Designing a minibinder against a ribosomal-protein-alanine N-acetyltransferase

The chemical problem at this site was how to cover a cluster of acidic side chains, which are costly to take out of water, while also reaching the nonpolar surface beside them. The target was a ribosomal-protein-alanine N-acetyltransferase from Bacillota, and the binder had 86 residues. Every structure was predicted, and every verdict on binding was drawn from those predictions without any measurement.

Target sequence: MQHKIDLLSDENAKDIADNWKYPDPYSFYNMTEDPEDYEEMTTPSLRADNYFQVLNDNELFGFFTLSLTESIVEIGIGIKPEYTGKGLGEEFIKIIIEFIKDNYNISTIRLGVAEFNTRAQKVYDRLGFSKTKKYSQKTNNAVYTFIEMELSL

Starting binder: PFESLGLGRGYDPDLDPRERRRLILLWTAARAAARLIREKGPDSPEAREALEAVERWYARVESLPEAVREALESLERTRAEAERRR

Computed backbone of the complex, before any changes:
Amino acid sequence: MQHKIDLLSDENAKDIADNWKYPDPYSFYNMTEDPEDYEEMTTPSLRADNYFQVLNDNELFGFFTLSLTESIVEIGIGIKPEYTGKGLGEEFIKIIIEFIKDNYNISTIRLGVAEFNTRAQKVYDRLGFSKTKKYSQKTNNAVYTFIEMELSL
Amino acid sequence: PFESLGLGRGYDPDLDPRERRRLILLWTAARAAARLIREKGPDSPEAREALEAVERWYARVESLPEAVREALESLERTRAEAERRR
């Protein structure tokens, strides 16, 4: 995959927020499902320099977010809906891991994934992430179980 | 997935995850507002939007940890300096 990583543009952030729709049950991840998530995505000062776009041949493929501490980075990830379910997730996550390794001095990558999203969990497992804990969180007007996963670098 | 860089301690497992995210966003908006005021001026569209985000998220949080309070105080100093230069 020929890829390019930039800060997420305002235009692409708006497109993601308004137009990226996933089939059920993954509609859980649509940005329109949570007003605070939507506001974060559509407000440049809330995205700041923490949101990144991944382009493949100049076409938006996905985005990711970084929340850095001294030794841990927490990530958020989204692949454009038309590319989901096609076996491209593993390569996408590898791109993010390499970006982090190339640009930051950290020991651990951490993420949270909804318990029902076994598709994403399998990808993370193949990449060496380990489950560390479960937690419940109210989001999208319901209580959902999330699994925290970590990759040691 | 949203750990705060500006809260000083990383993850607090006892803090409600939604409240933690709100604090991170308030902290982020405050720092962005200060930078935008310095770089583009207090009346720029970008600075005004950042200040509005600070106002909205300030109203949503339930506490003000030291790191967030410091970011807000720094923003106020930046605003005051910009006003004196008018």

At the outset, Arg18, Arg21 and Arg22 in the binder's first helix faced the target's Asp34, Glu36 and Glu40, while Arg56 and Arg60 in its second helix met Glu39. The binder's Leu25, Thr28, Ala53 and Trp57 gathered around the target's Leu46. Each candidate carried substitutions in the binder and was compared with the working design, the best up to that point.

1. Pro17His, Arg22Leu and Thr28Phe altered the first helix, where the old residues had, respectively, grazed the target's Gln137, formed a salt bridge with Glu36 and rested on Leu46. The set was predicted to weaken binding greatly. No reliable pose emerged. Lost charge pairing or crowding near Leu46 could have been responsible.

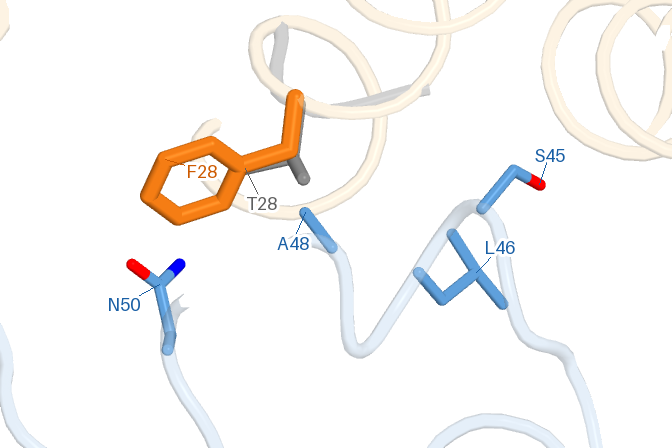
Thr28Phe is overlaid on the earlier pose near Ser45, Leu46 and Asn50, with the old side chain gray, the new one orange and target residues blue. These views use one predicted model apiece and draw its polar contacts as dashes; the discussion ignores those that don't recur across predictions.

2. Glu3Phe, Leu5Arg and Arg9Ala lay in the N-terminal loop, and of the old residues only Leu5 had a steady partner, the target's Leu68. This candidate was predicted to strengthen binding and became the working design. In a shifted pose, Arg5 paired with the target's Glu40, and binder Arg18 gained contacts with Glu36 and the Lys138 backbone. Phe3 and Ala9 made no lasting contact. Better charge matching was plausible, but no substitution could take sole credit.

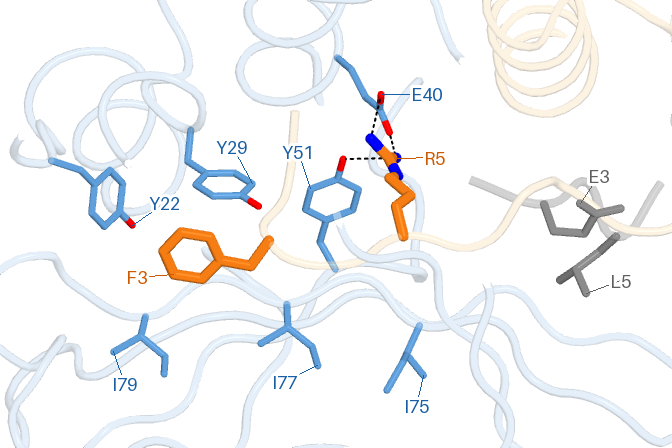
Leu5Arg and Glu3Phe are shown near the target's Tyr29, Glu40 and Ile77, with the old binder overlaid on the new pose.

3. Ser4Leu replaced a loop residue that had no stable hold on the target. It was expected to reduce affinity. Leu4 reached the target's Leu68 and Tyr104, but the binder moved and its Arg18 no longer lay against Glu36. The new nonpolar contacts may have favored a poorer overall placement.

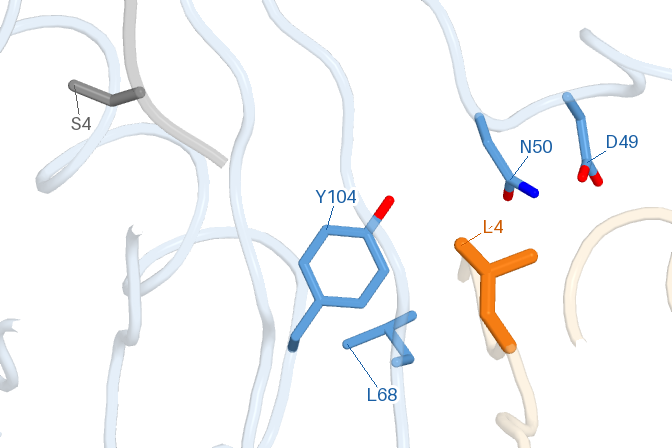
Ser4Leu is shown near the target's Leu68 and Tyr104, with the old binder overlaid on the new pose.

4. Glu49Asp shortened a second-helix side chain that had touched the target's Thr43 and hydrogen-bonded to Ser45. Predicted binding was about unchanged, and the substitution was not kept. Asp49 only brushed Ser45, while binder Phe3 met the target's Ile77. The lost hydrogen bonds were apparently worth little, or were offset.

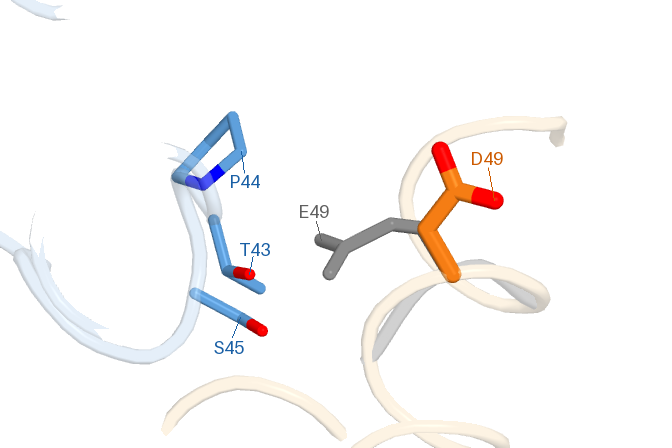
Glu49Asp is shown beside the target's Thr43, Pro44 and Ser45.

5. Phe3Arg put a charge in place of a loop aromatic with no consistent target partner. The exchange was computed to be unfavorable. Arg3 found no partner either, and as the pose moved, binder Arg18 lost its close fit to the target's Glu36 and its bond to the Lys138 backbone. Contacts at position 3 did not explain the result.

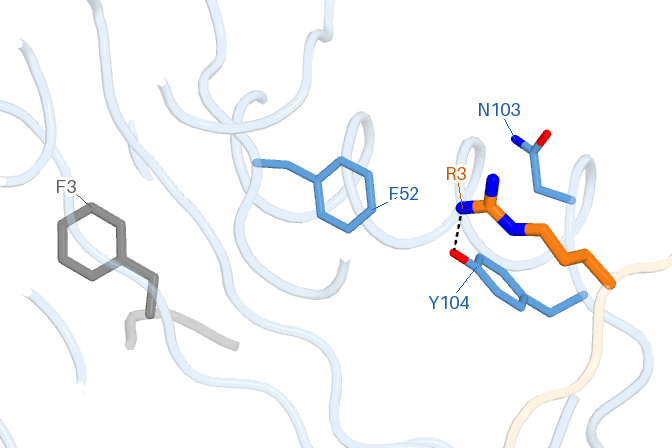
Phe3Arg is shown near the target's Phe52, Asn103 and Tyr104, with the old binder overlaid on the new pose.

6. Arg18Met changed a first-helix residue that had formed salt bridges with the target's Asp34 and Glu36 and a hydrogen bond to the Lys138 backbone. Affinity was expected to fall sharply. Met18 merely leaned on the target's Gln137, and the shifted binder lost the contact between its Thr28 and Leu46, despite new contacts in the loop. Methionine offers length without charge or hydrogen-bond donors, which probably explained the loss.

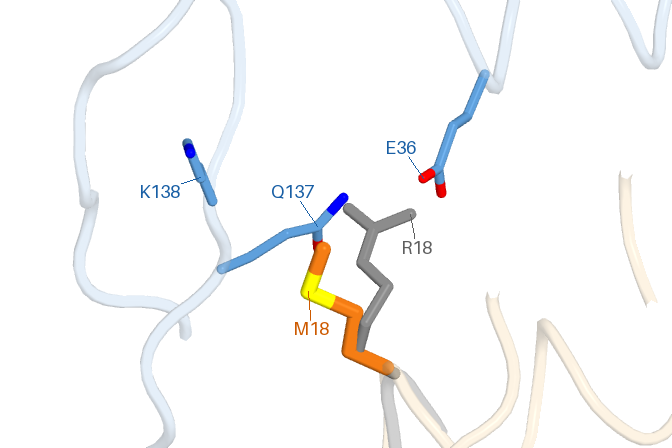
Arg18Met is shown near the target's Glu36, Gln137 and Lys138, with the old binder overlaid on the new pose.

7. Phe3Met and Ala9Ser, at loop positions without steady contacts, came with Thr28Ser, where threonine had rested on the target's Leu46. Together they were expected to hurt. None of the new residues held the target, and in the shifted pose binder Leu25 and Ala32 left Leu46 and Ser45. Removing threonine's methyl group may have loosened this patch, though that was not tested alone.

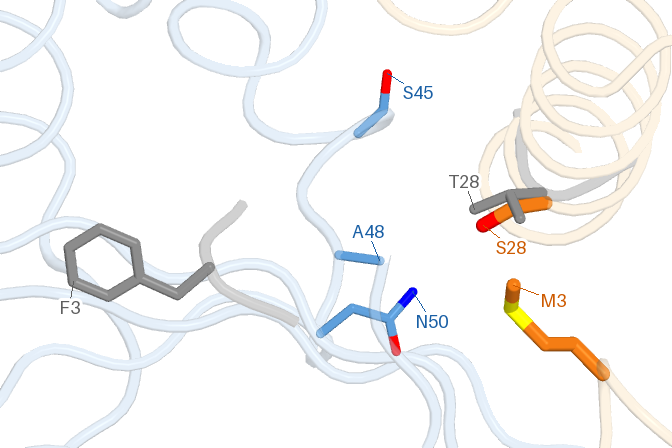
Phe3Met and Thr28Ser are shown with the target's Ser45, Ala48 and Asn50, the old binder overlaid on the new pose.

8. Arg21Ile, Arg22Met and Arg56Trp replaced helical arginines paired with the target's Glu40, Glu36 and Glu39, respectively. The combination was computed to be highly unfavorable. The binder could not be placed with confidence, presumably because neutral side chains left the acidic cluster poorly compensated.

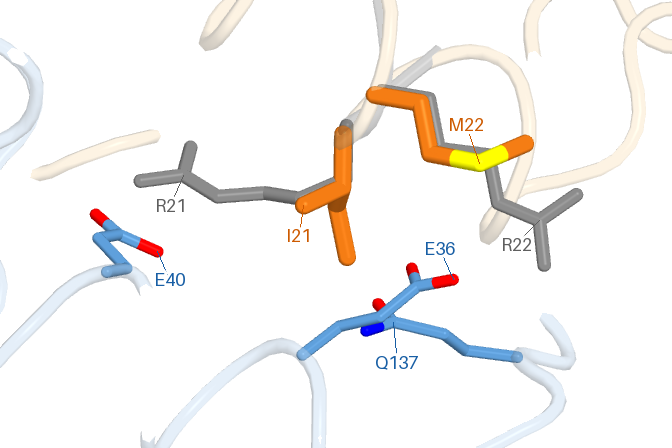
Arg21Ile and Arg22Met are overlaid on the earlier pose near the target's Glu36, Glu40 and Gln137.

9. Gly6Asp and Leu7Ile changed loop residues with no regular partners, while Arg22Glu reversed the charge paired with the target's Glu36. Binding was predicted to weaken severely, and no dependable pose was found. Repulsion between binder Glu22 and that glutamate was a likely contributor.

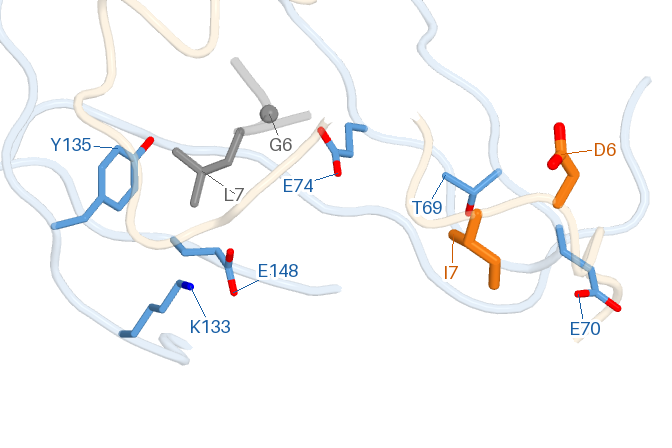
Leu7Ile and Gly6Asp are overlaid on the earlier pose near the target's Glu70, Glu74 and Tyr135.

10. Phe3Met, Leu25Ile and Ala50Val came next. Phe3 had no fixed partner, Leu25 lay against the target's Glu40 and Leu46, and Ala50 skimmed Ser45. The candidate was expected to reduce affinity greatly. Ile25 kept the same neighbors, Val50 pressed on Ser45 and Met3 stayed free, but the pose moved and binder Ala32 and Glu49 lost contacts with Ser45. The beta-branched side chains may have fitted this helical surface poorly.

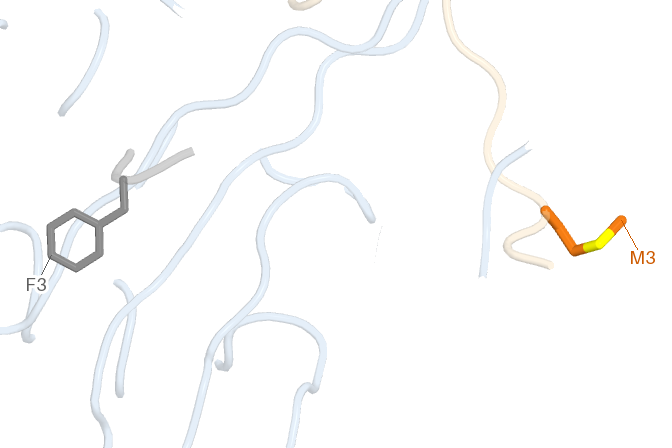
Phe3Met is shown with the old binder overlaid on the new pose, with no target residue close enough to draw.

11. Ala32Lys lengthened a small first-helix residue that sat against the target's Ser45. It was predicted to weaken binding. Lys32 formed a salt bridge with the target's Asp49, but in a different pose altogether. The original arrangement may have lacked room for lysine.

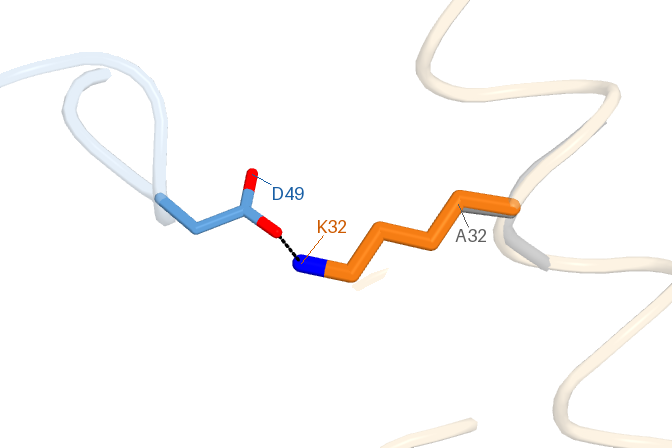
Ala32Lys is shown beside the target's Asp49, with the old binder overlaid on the new pose.

12. Leu7Val and Gly8Asp, at loop positions lacking steady contacts, accompanied Arg22Glu, again at the salt bridge to the target's Glu36. This set was expected to hurt badly. The model gave no trustworthy placement. The charge reversal shared with candidate 9 was the natural suspect, although the loop changes could also have mattered.

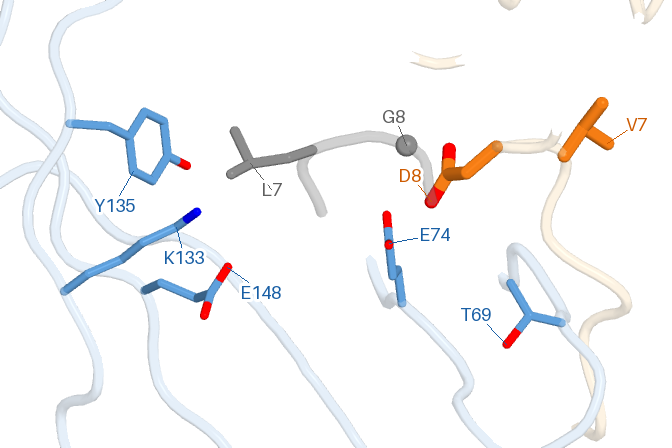
Leu7Val and Gly8Asp are overlaid on the earlier pose near the target's Glu74, Tyr135 and Glu148.

13. Phe2Tyr and Phe3Tyr added hydroxyls to loop rings without settled partners, and Ala50Val enlarged a residue just reaching the target's Ser45. The result was computed to be strongly unfavorable. Tyr3 met the target's Asp49, Tyr2 stayed free and Val50 only grazed Ser45. As the binder shifted, its Leu25 and Ala32 came away from Leu46 and Ser45. The resemblance to candidate 10 cast suspicion on valine without isolating it.

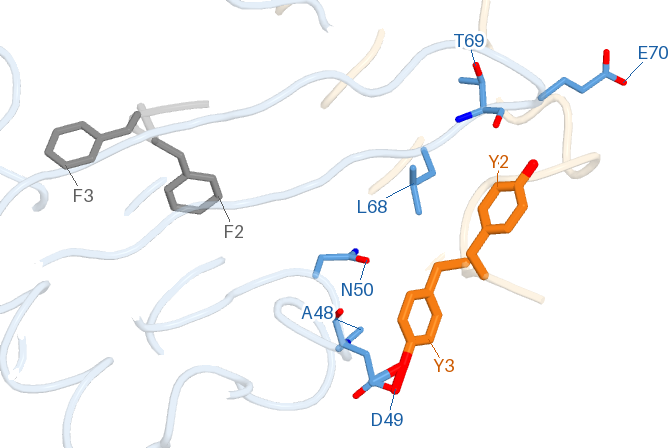
Phe3Tyr and Phe2Tyr are shown near the target's Asp49, Asn50 and Leu68, with the old binder overlaid on the new pose.

14. Ile24Asp introduced an acid into the first helix, where isoleucine had made no lasting target contact. It was expected to enhance affinity, and this candidate became the working design. Asp24 hydrogen-bonded to the target's Ser67, so an idle nonpolar group had gained a polar role. That apparently outweighed binder Arg20 approaching the like-charged Lys133 of the target, and Arg18 fitting less closely against Glu36.

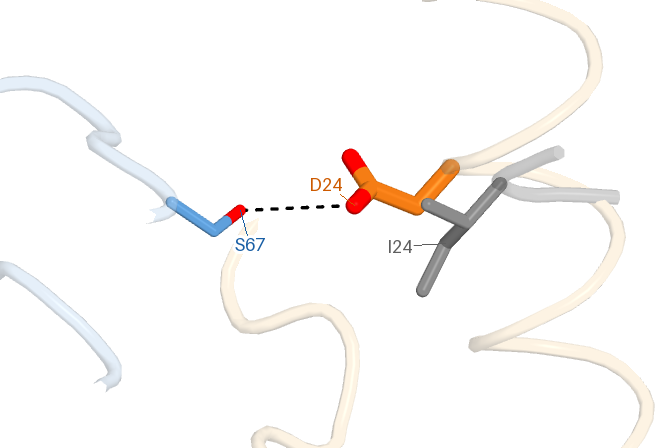
Ile24Asp is shown beside the target's Ser67.

15. Phe3Trp, Arg18Ser and Arg56Glu were combined. In the new working design, Phe3 nestled against the target's Tyr29, Met31 and Phe63, Arg18 held Asp34, Glu36 and the Lys138 backbone, and Arg56 paired with Glu39. A large loss of affinity was expected. No credible pose remained, probably because salt bridges were removed and an acid was set opposite Glu39.

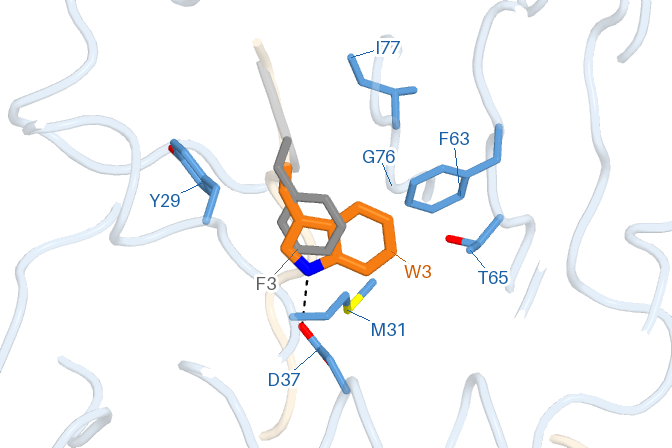
Phe3Trp is shown among the target's Tyr29, Met31, Phe63 and Ile77.

16. Phe2Trp and Phe3Ile changed the rings lying on the target's Tyr29 and, for Phe3, also Met31 and Phe63. Ala29Gln enlarged a first-helix residue in faint contact with Ser45 and Leu46. The trio was predicted to weaken binding markedly. Trp2 took over the target's Met31 and Phe63, Ile3 moved to Glu74 and Leu111, and Gln29 hydrogen-bonded to Ser45 and the Leu46 backbone. However, binder Gly8 lost Glu74 and Thr28 lost Leu46, suggesting that the added bulk displaced a better fit.

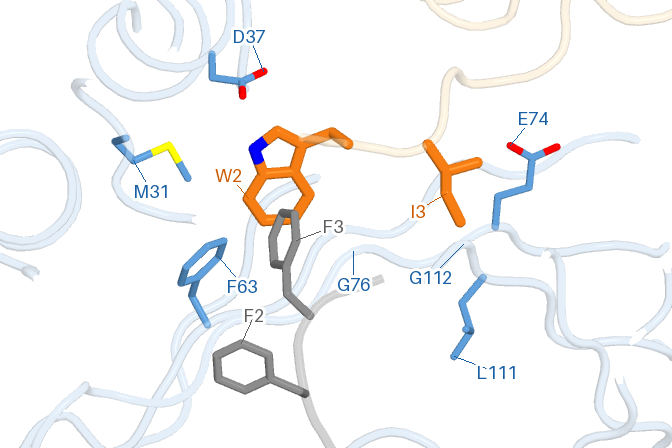
Phe2Trp and Phe3Ile are shown near the target's Met31, Phe63, Glu74 and Leu111, with the old binder overlaid on the new pose.

17. Arg22His changed only the first-helix residue salt-bridged to the target's Glu36. It was computed to be very unfavorable, and left the binder without a reliable position. Histidine is shorter and mostly neutral, so it probably could not sustain the pairing. Losing this arginine might therefore have sufficed to explain candidates 1, 8, 9 and 12.

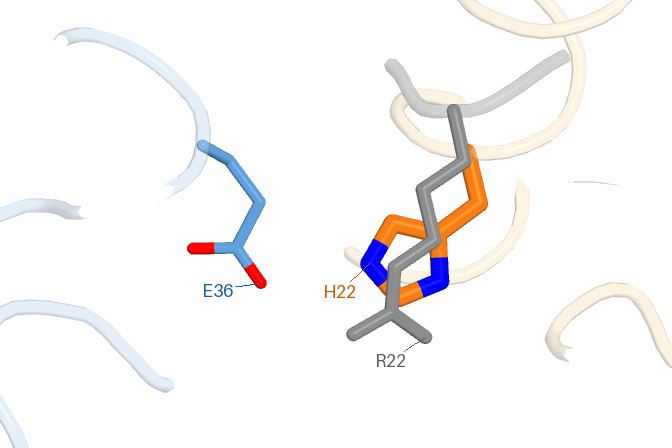
Arg22His is shown beside the target's Glu36.

18. Leu7Phe, Ala32Gly and Arg56Tyr spanned the loop and both helices. Leu7 had touched the target's Tyr135 and bonded through its backbone to Glu74, Ala32 had met Ser45, and Arg56 had paired with Glu39. These substitutions were expected to hurt greatly. With no convincing pose, loop crowding, a less stable helix and the missing salt bridge all remained possible causes.

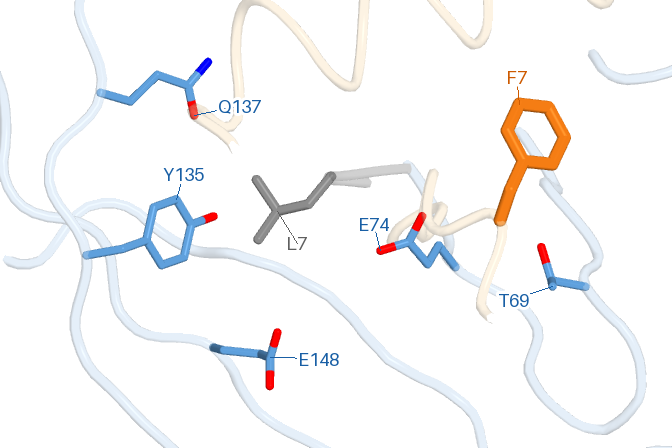
Leu7Phe is overlaid on the earlier pose near the target's Glu74, Tyr135 and Gln137.

19. Phe3Leu, Arg56Tyr and Trp57Ala were made together. Phe3 had contacted the target's Tyr29, Met31 and Phe63, Arg56 had paired with Glu39, and Trp57 had covered Glu36, Glu39 and Leu46 while hydrogen-bonding to Glu39. Binding was predicted to weaken substantially. In the shifted pose, Leu3 and Ala57 held nothing, and Tyr56 lay on Glu39 and Leu46 without a salt bridge. Lost aromatic surface and charge probably both contributed.

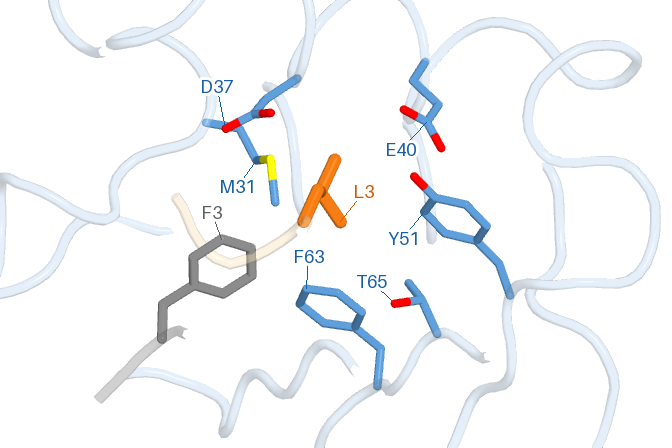
Phe3Leu is shown near the target's Met31, Asp37 and Phe63, with the old binder overlaid on the new pose.

The best design overall was candidate 14, carrying Glu3Phe, Leu5Arg, Arg9Ala and Ile24Asp. It was predicted to bind far more strongly than the starting binder, with a confidently modelled interface.

Final binder: PFFSRGLGAGYDPDLDPRERRRLDLLWTAARAAARLIREKGPDSPEAREALEAVERWYARVESLPEAVREALESLERTRAEAERRR

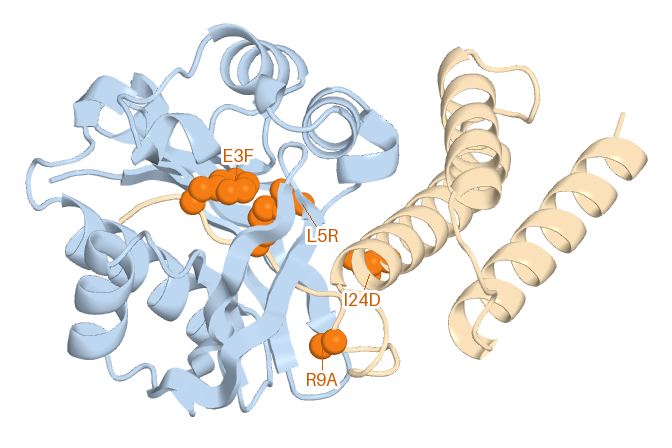
The whole final complex is shown with the target pale blue, the binder pale orange and the side chains that differ from the start as orange spheres.

Above all, the predictions favored long, positively charged side chains facing the target's Asp34, Glu36, Glu39 and Glu40. Single substitutions supported binder Arg18 and Arg22. The case for Arg21 and Arg56 rested on combined changes, and that for Arg60 on contacts alone. Around the target's Leu46 and Ser45, the models favored keeping binder Leu25, Thr28 and Trp57, with small residues at 29, 32, 50 and 53. They also favored aspartate at binder position 24, opposite the target's Ser67.

In the final model, the binder's loop placed Phe2 on the target's Tyr29, and Phe3 on Tyr29, Met31 and Phe63. The backbones of binder Ser4 and Arg5 bonded to the target's Ile77 and Gly112, and those of residues 7 to 9 to Glu74. These contacts differed from earlier poses and so deserved more caution. The predictions argued against removing or reversing the charges facing the acidic cluster, adding bulk beside the target's Ser45, and accepting a new local contact at the cost of the wider fit.